# Side-chain swaps in a minibinder against a gammaproteobacterial acyltransferase

The starting design was a helical minibinder of 63 residues, seated against the lysine- and arginine-rich N-terminal helix of an acyltransferase from Gammaproteobacteria. Nothing was assayed: all structures and effects on binding were model predictions.

Target sequence: MFKYLNLKKKQLRRQFYEKRVRRKAAYIKGRIWCNKKVKVSENTYLGDNVCFDGAQLGGEGKITIGDNFHAATGLTIVSSWHDYEGKKLPFDEGWISKDVTIGDNVWIGEDVLILGGAEIGDGAVIQARSVVTGKIPALAIAGGHPARVFSYRDEEHYKKLADAKEWHSYSWNNYMT

Starting binder: MKFDDYSEEEQLELAKILRDLLFGGDEDDDKSDYDDDDDLSDLQEFIAEENDEVMSIISIAFQ

Computed backbone of the complex, before any changes:
């Protein structure tokens, strides 16, 4: 009974987190999964089969995330910052905003920071604790601060799985263990 | 009895109970995510929309 009650509590928490994201995001194509608290901006656009294990997506830049996306705990996206090239120190009243674009089939490791202007291509993998500031090509495996490519997915393997639509699926039971 | 049949005061109290039930226990990293009073209106709306499932869980917690 207590194991069943704990499963139901986690399912309700997830439903509640997902509902809050759906209320605030500009667009959601399909299914989302929120295992922990997720904050999104009103300028956030999400695909289908998008999973967050807790995240904070902020700023006024357009944040676009494609299909079959998974982020581990601690994802932070910062799309706006103070204008430090204006008329006051350390910055003036102005703001700079830059878009963040993330493709399909991307896996983001734990505690990753993504800054405005970042472009992450389809199938990319971002190593835990990386800071992404620029372009990460499709299929790249990247890490560091700033994140740099150090490997690539096997292109033929990726294409085979993508053509067959072999996507990771989420269910109540997948997130209880 | 449906959530919408309760008074406004009772609805708020049920939302606080749900908040404590879902986020008050130390089951994982989520325990402190939701002790903010600003989120209680979202919980009230959630209870109203998921009435049968949520009220069932609240009922079990008070046995």
């Amino acid at each position: 009974m207590f194991k069943y009650l704990n499963l139901k509590k986690k399912q309700l928490r997830r439903q509640f987190y997902e509902k809050r994201v759906r209320r605030k995001a500009a667009y959601i194509k399909g299914r989302i999964w929120c295992n922990k608290k997720v904050k999104v901006s009103e300028n956030t656009y999400l695909g289908d089969n998008v999973c967050f294990d807790g995240a904070q997506l902020g700023g006024e830049g357009k944040i676009t995330i494609g299909d079959n996306f998974h982020a581990a705990t601690g994802l932070t996206i910062v799309s706006s910052w103070h204008d430090y090239e204006g008329k006051k120190l350390p910055f003036d009243e102005g703001w700079i905003s830059k878009d963040v674009t993330i493709g399909d089939n991307v896996w983001i490791g734990e505690d990753v920071l993504i800054l405005g202007g970042a472009e992450i291509g389809d199938g990319a993998v971002i190593q835990a604790r990386s800071v992404v500031t620029g372009k990460i090509p499709a299929l790249a495996i990247a890490g560091g601060h700033p994140a740099r490519v150090f490997s690539y997915r096997d292109e033929e393997h990726y294409k085979k799985l993508a053509d067959a639509k072999e996507w990771h699926s989420y269910s109540w039971n997948n997130y209880m263990t | 009895m449906k959530f919408d049949d309760y008074s406004e005061e009772e609805q708020l109290e049920l939302a606080k109970i749900l908040r404590d039930l879902l986020f008050g226990g130390d089951e994982d990293d989520d325990k402190s995510d939701y002790d903010d009073d600003d989120d209680l209106s979202d919980l009230q709306e959630f209870i109203a929309e998921e009435n049968d499932e949520v009220m069932s869980i609240i009922s079990i917690a008070f046995q």

From binder helix 1, Leu21, Leu22 and Phe23 together covered target Lys9, Leu12, Arg13, Phe16 and Tyr17, while Tyr34 in helix 2 lay against target Tyr17 and Lys37. Helix 3 placed Leu43 and Phe46 on target Phe16, and its acidic residues paired with target Lys19, Arg20 and Arg23. Helix 4 brought Glu53 and Ile57 to the stretch around target Lys8 and Leu12.

Each variant carried one swap in the binder and was compared with the template, the best design up to that point.

## Helices 2 and 3

Asp33Ile, in helix 2, was predicted to be harmless but brought no gain. The aspartate had only grazed target Lys37, and isoleucine found no lasting contact, so little seemed to be at stake here in the starting design, which remained the template.

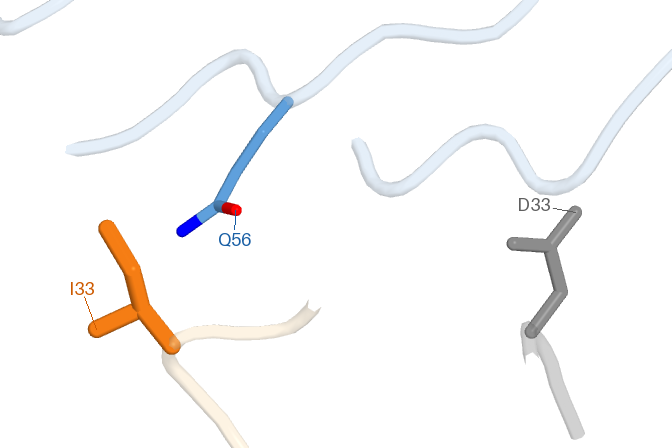
Asp33Ile near target Gln56, with the old binder laid onto the new pose, the old side chain in gray, the new in orange and the target residue in blue. The close-ups each come from a single predicted structure, whose polar contacts are dashed; the text goes by what most predictions agree on, which may be fewer bonds.

Phe46Gln, in helix 3, decreased predicted affinity. The phenyl ring had rested against target Leu12, Gln15, Phe16 and Lys19, whereas the glutamine variant could not be placed reliably. A polar amide was probably a poor cover for this largely nonpolar patch.

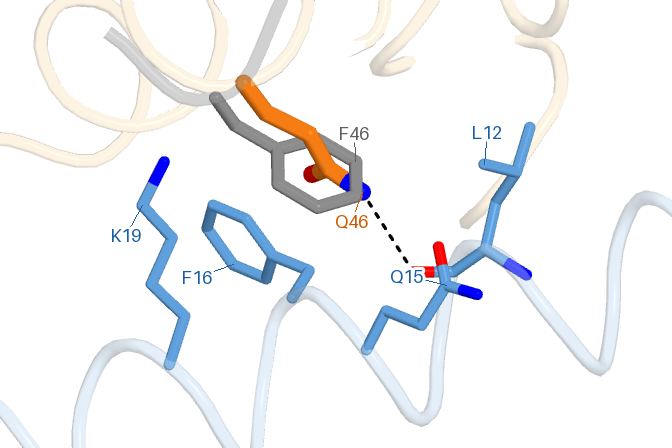
Phe46Gln with target Leu12, Gln15, Phe16 and Lys19.

Next door, Glu45Gln left predicted affinity about the same and was not kept. A salt bridge to target Arg23 gave way to packing against the same arginine, suggesting that the negative charge was dispensable.

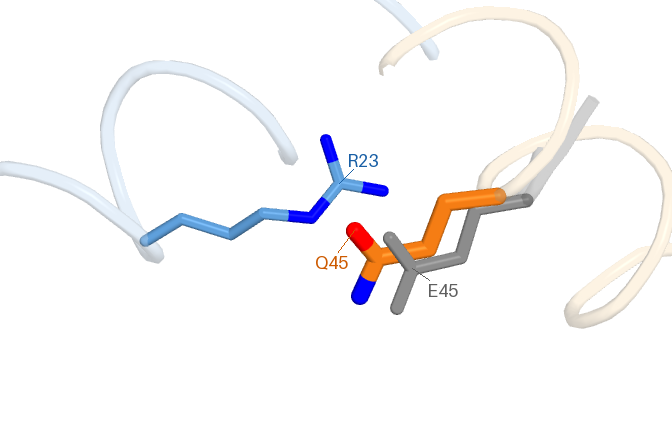
Glu45Gln beside target Arg23.

Glu45Ile was disfavored by the calculation. It also removed the acid that paired with target Arg23, but this time no dependable binding arrangement emerged. Since glutamine had been tolerated, the likelier cause was lost polarity or isoleucine's branching near the backbone, which suits helices less well.

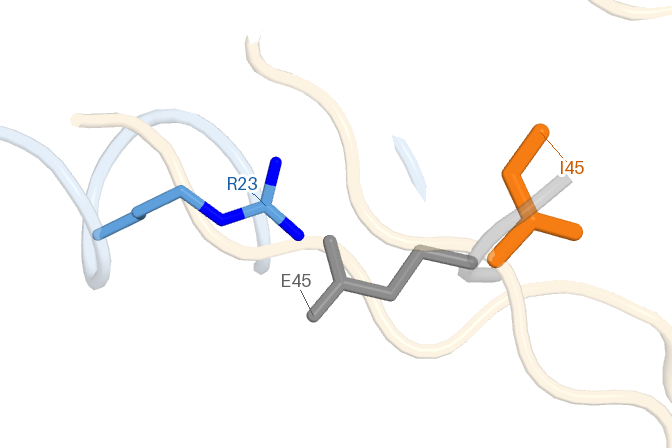
Glu45Ile laid onto the earlier design's pose, with target Arg23.

## The surface from target Leu5 to Arg20

Ile57Phe, in helix 4, greatly increased predicted affinity. Isoleucine had touched target Leu5, Lys8 and Leu12, and the ring kept these while also reaching Lys9. Binder Glu53 gained packing against target Lys8, as did binder Ile60 against target Tyr4. The broad ring plausibly made fuller use of the leucines and the hydrocarbon stems of the lysines. This variant became the template.

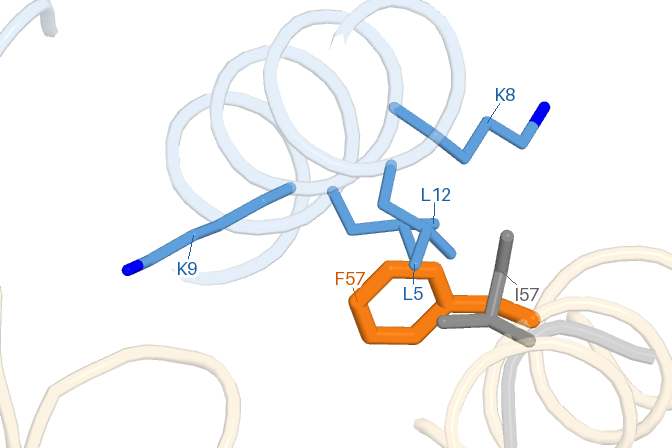
Ile57Phe among target Leu5, Lys8, Lys9 and Leu12.

Phe23Tyr, in helix 1, was inferior by the score. Tyrosine stayed against target Arg13 and Tyr17 but lost Phe16. Binder Leu22 gained packing with target Arg13, while binder Ile60 left target Tyr4. Accommodating the hydroxyl may have drawn the ring away from an aromatic partner.

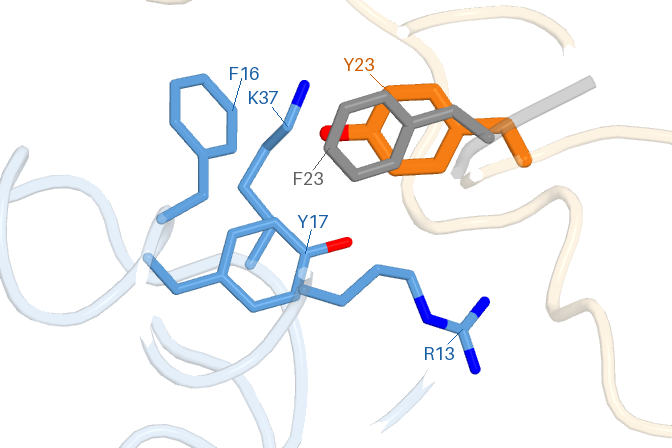
Phe23Tyr with target Arg13, Phe16, Tyr17 and Lys37.

In helix 3, Leu43Tyr was predicted to be harmful. Both side chains lay against target Phe16, and the variant even added contact between binder Leu22 and target Leu12 and a salt bridge from binder Asp38 to target Arg20. The contacts did not explain the decline.

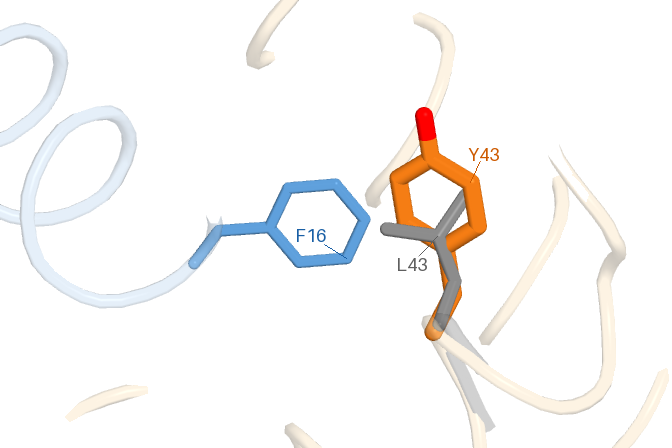
Leu43Tyr beside target Phe16.

With Phe46Leu, predicted affinity decreased. Leucine kept target Phe16 but no longer reached Leu12, Gln15 or Lys19. Binder Glu50 also lost its packing against target Lys19, although binder Leu22 picked up target Leu12. Hydrophobicity alone apparently could not replace the span of the ring.

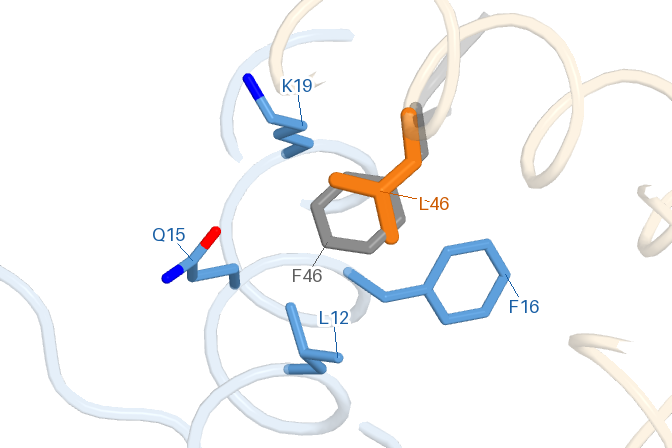
Phe46Leu with target Leu12, Gln15, Phe16 and Lys19.

Asp39Val, also in helix 3, was favored by the calculation. The aspartate had formed a salt bridge with target Arg20 at the start, but in the template it only brushed that residue. Valine settled against target Phe16, and binder Leu22 gained packing with target Arg13. Trading a marginal charge contact for nonpolar cover probably accounted for the gain. The template now carried Val39 as well as Phe57.

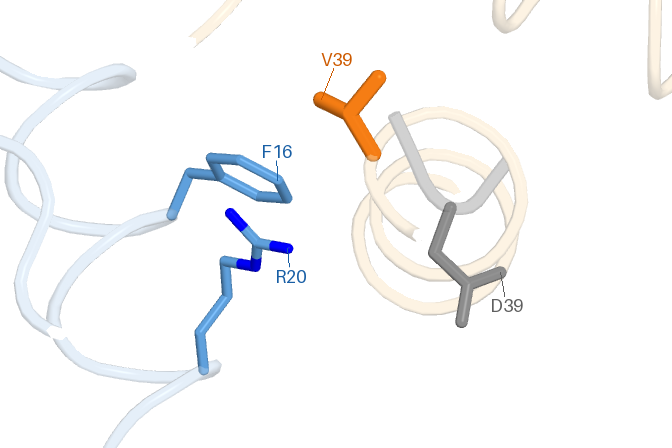
Asp39Val with target Phe16 and Arg20.

## The nonpolar faces of helices 4, 1 and 3

Ile60Trp, in helix 4, sharply decreased predicted affinity. Isoleucine had leaned on target Leu5 in this template, and with tryptophan the model found no trustworthy placement for the binder. The indole may have been too bulky for the spot, though no contacts were available to confirm this.

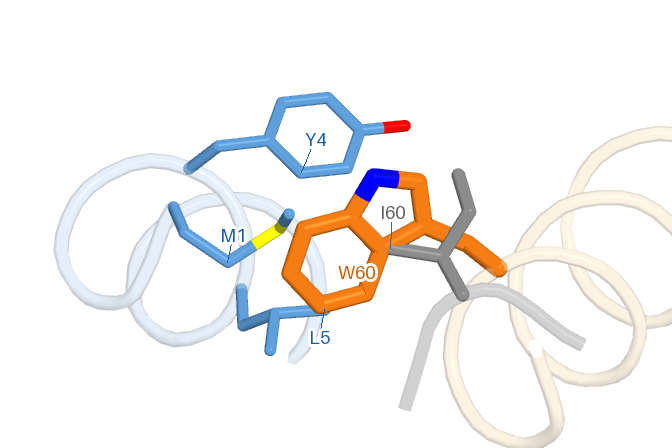
Ile60Trp laid onto the earlier design's pose, with target Met1, Tyr4 and Leu5.

Phe57Trp was inferior to the template by the score. Tryptophan retained target Lys8, Lys9 and Leu12 but gave up Leu5, and binder Phe46 came away from target Leu12. The site seemed to reward the shape of a phenyl ring more than sheer size.

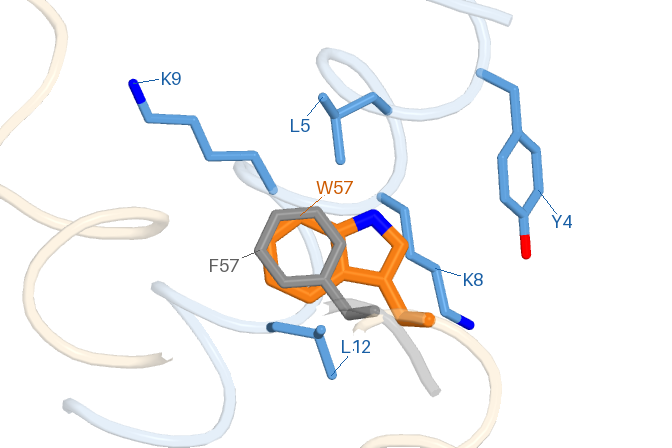
Phe57Trp among target Tyr4, Leu5, Lys8, Lys9 and Leu12.

Leu22Arg, in helix 1, was strongly disfavored by the calculation. Leucine had nestled against target Lys9 and Arg13, with a backbone hydrogen bond to the latter. The variant's position on the target was uncertain, but repulsion between the new positive charge and these basic residues was a reasonable inference.

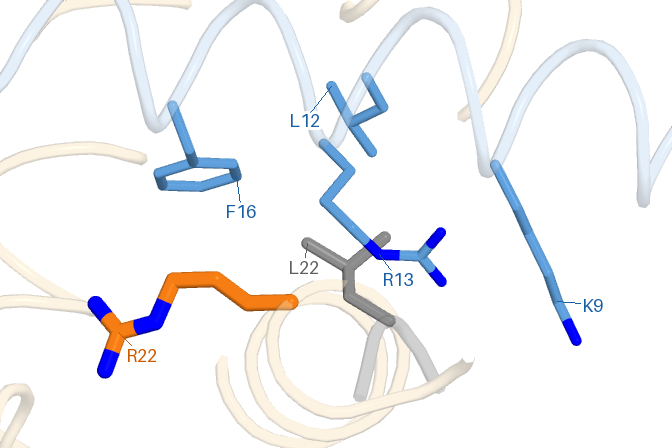
Leu22Arg with target Lys9, Leu12, Arg13 and Phe16.

Back in helix 3, Phe46Thr was predicted to be very harmful. Threonine kept target Lys19 and hydrogen-bonded to target Arg23, but lost the ring's other partners, Leu12, Gln15 and Phe16. Like glutamine and leucine, it pointed to a need for a broad nonpolar surface here, which a new hydrogen bond did not offset.

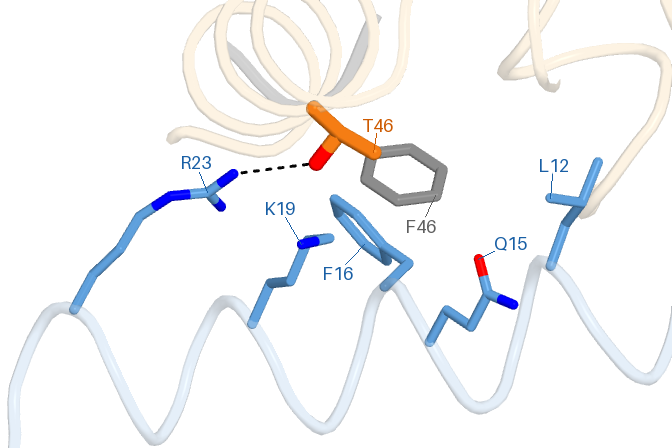
Phe46Thr with target Leu12, Gln15, Phe16, Lys19 and Arg23.

## Helix 4 and the binder's C-terminal end

Ala61Trp brought a large decrease in predicted affinity. Alanine had made only glancing contact with target Leu5; tryptophan found no stable partner, and the binder shifted. Binder Asp33 lost the hydrogen bond and packing it had by then formed with target Tyr17, and binder Asp36 lost its salt bridge to target Arg20. New contacts from binder Leu22 to target Leu12 and Phe16, and a hydrogen bond from binder Asp30 to target Tyr17, did not compensate. Added bulk seemed to disturb the seating of distant residues.

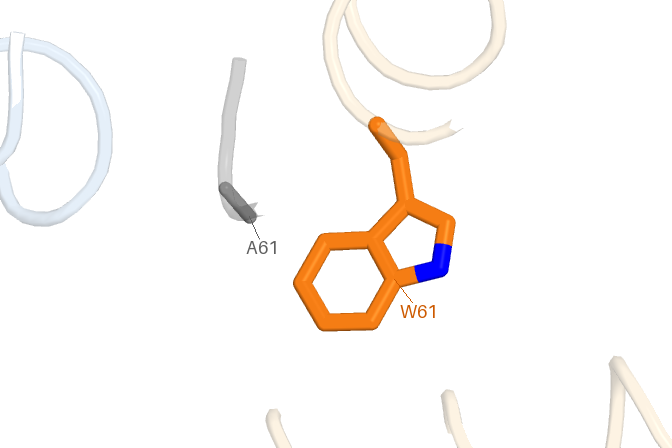
Ala61Trp with the old binder laid onto the new pose and no target residue near enough to draw.

Phe57Asp was far inferior by the score. Aspartate still touched target Lys8 and Leu12 and formed a salt bridge with that lysine, but let go of target Leu5 and Lys9. Binder Glu53 lost its own salt bridge and packing with target Lys8, and binder Glu49 its bridge to target Lys19, while binder Leu22 gained target Leu12. The new acid appeared to displace an existing ion pair at the cost of nonpolar cover.

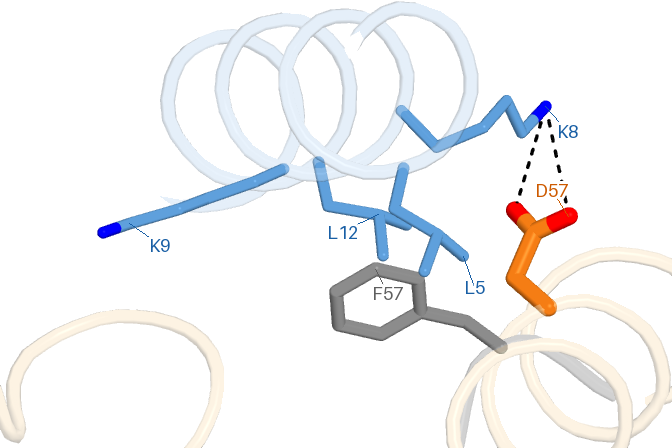
Phe57Asp among target Leu5, Lys8, Lys9 and Leu12.

Ala61Val was heavily disfavored by the calculation. Alanine's faint touch on target Leu5 gave way to no persistent contact. As with tryptophan, binder Asp33 parted from target Tyr17 and binder Asp36 from target Arg20, although binder Leu21 gained target Lys9 and binder Leu22 gained target Leu12 and Phe16. Even a modest enlargement seemed costly, perhaps through the packing of the binder's own helices.

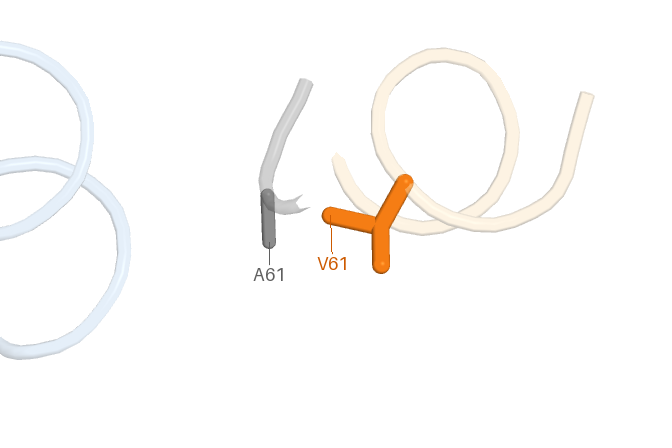
Ala61Val with the old binder laid onto the new pose and no target residue in drawing range.

Phe62Leu was predicted to be helpful and was kept. Neither side chain held a steady contact with the target, and the only change elsewhere was that binder Ile60 left target Leu5. The interface contacts offered no explanation for the gain.

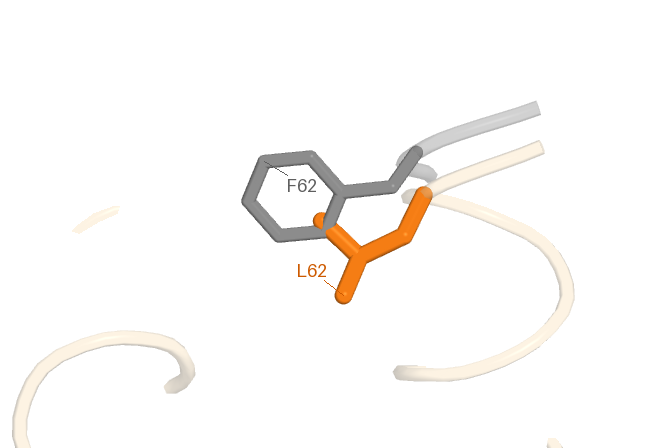
Phe62Leu, with no target residue close enough to be shown.

## The whole interface

The best design combined Ile57Phe, Asp39Val and Phe62Leu. It was far superior to the start by the score, and its interface was predicted with confidence.

Final binder: MKFDDYSEEEQLELAKILRDLLFGGDEDDDKSDYDDDDVLSDLQEFIAEENDEVMSFISIALQ

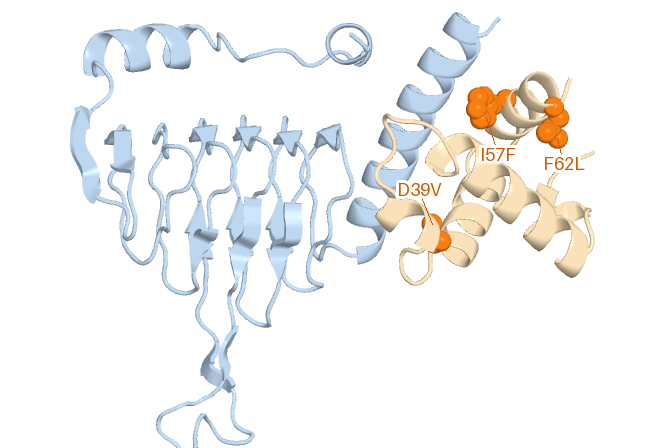
The final complex, with the target in pale blue, the binder in pale orange and the side chains changed by Asp39Val, Ile57Phe and Phe62Leu as orange spheres.

The predictions favored well-fitted nonpolar cover along the target's basic helix. Phenylalanine was the best residue tried at binder position 57, over target Leu5, Lys8, Lys9 and Leu12, and at positions 23 and 46, around target Phe16. Aliphatic side chains were preferred at binder positions 39 and 43, also on target Phe16, and at 22 and 60. At the binder's C-terminal end, the calculation favored a small alanine at 61 and leucine over phenylalanine at 62.

An acidic rim bordered this core in the final model, with binder Asp26, Asp29, Asp33, Asp36, Asp42, Glu45, Glu49, Glu50 and Glu53 paired with target lysines and arginines. Most were never varied, and neutral glutamine served about as well at 45. The predictions argued against a positive charge at 22, isoleucine at 45, smaller or polar replacements for the rings at 46 and 57, tyrosine at 23 or 43, tryptophan at 57 or 60, and added bulk at 61.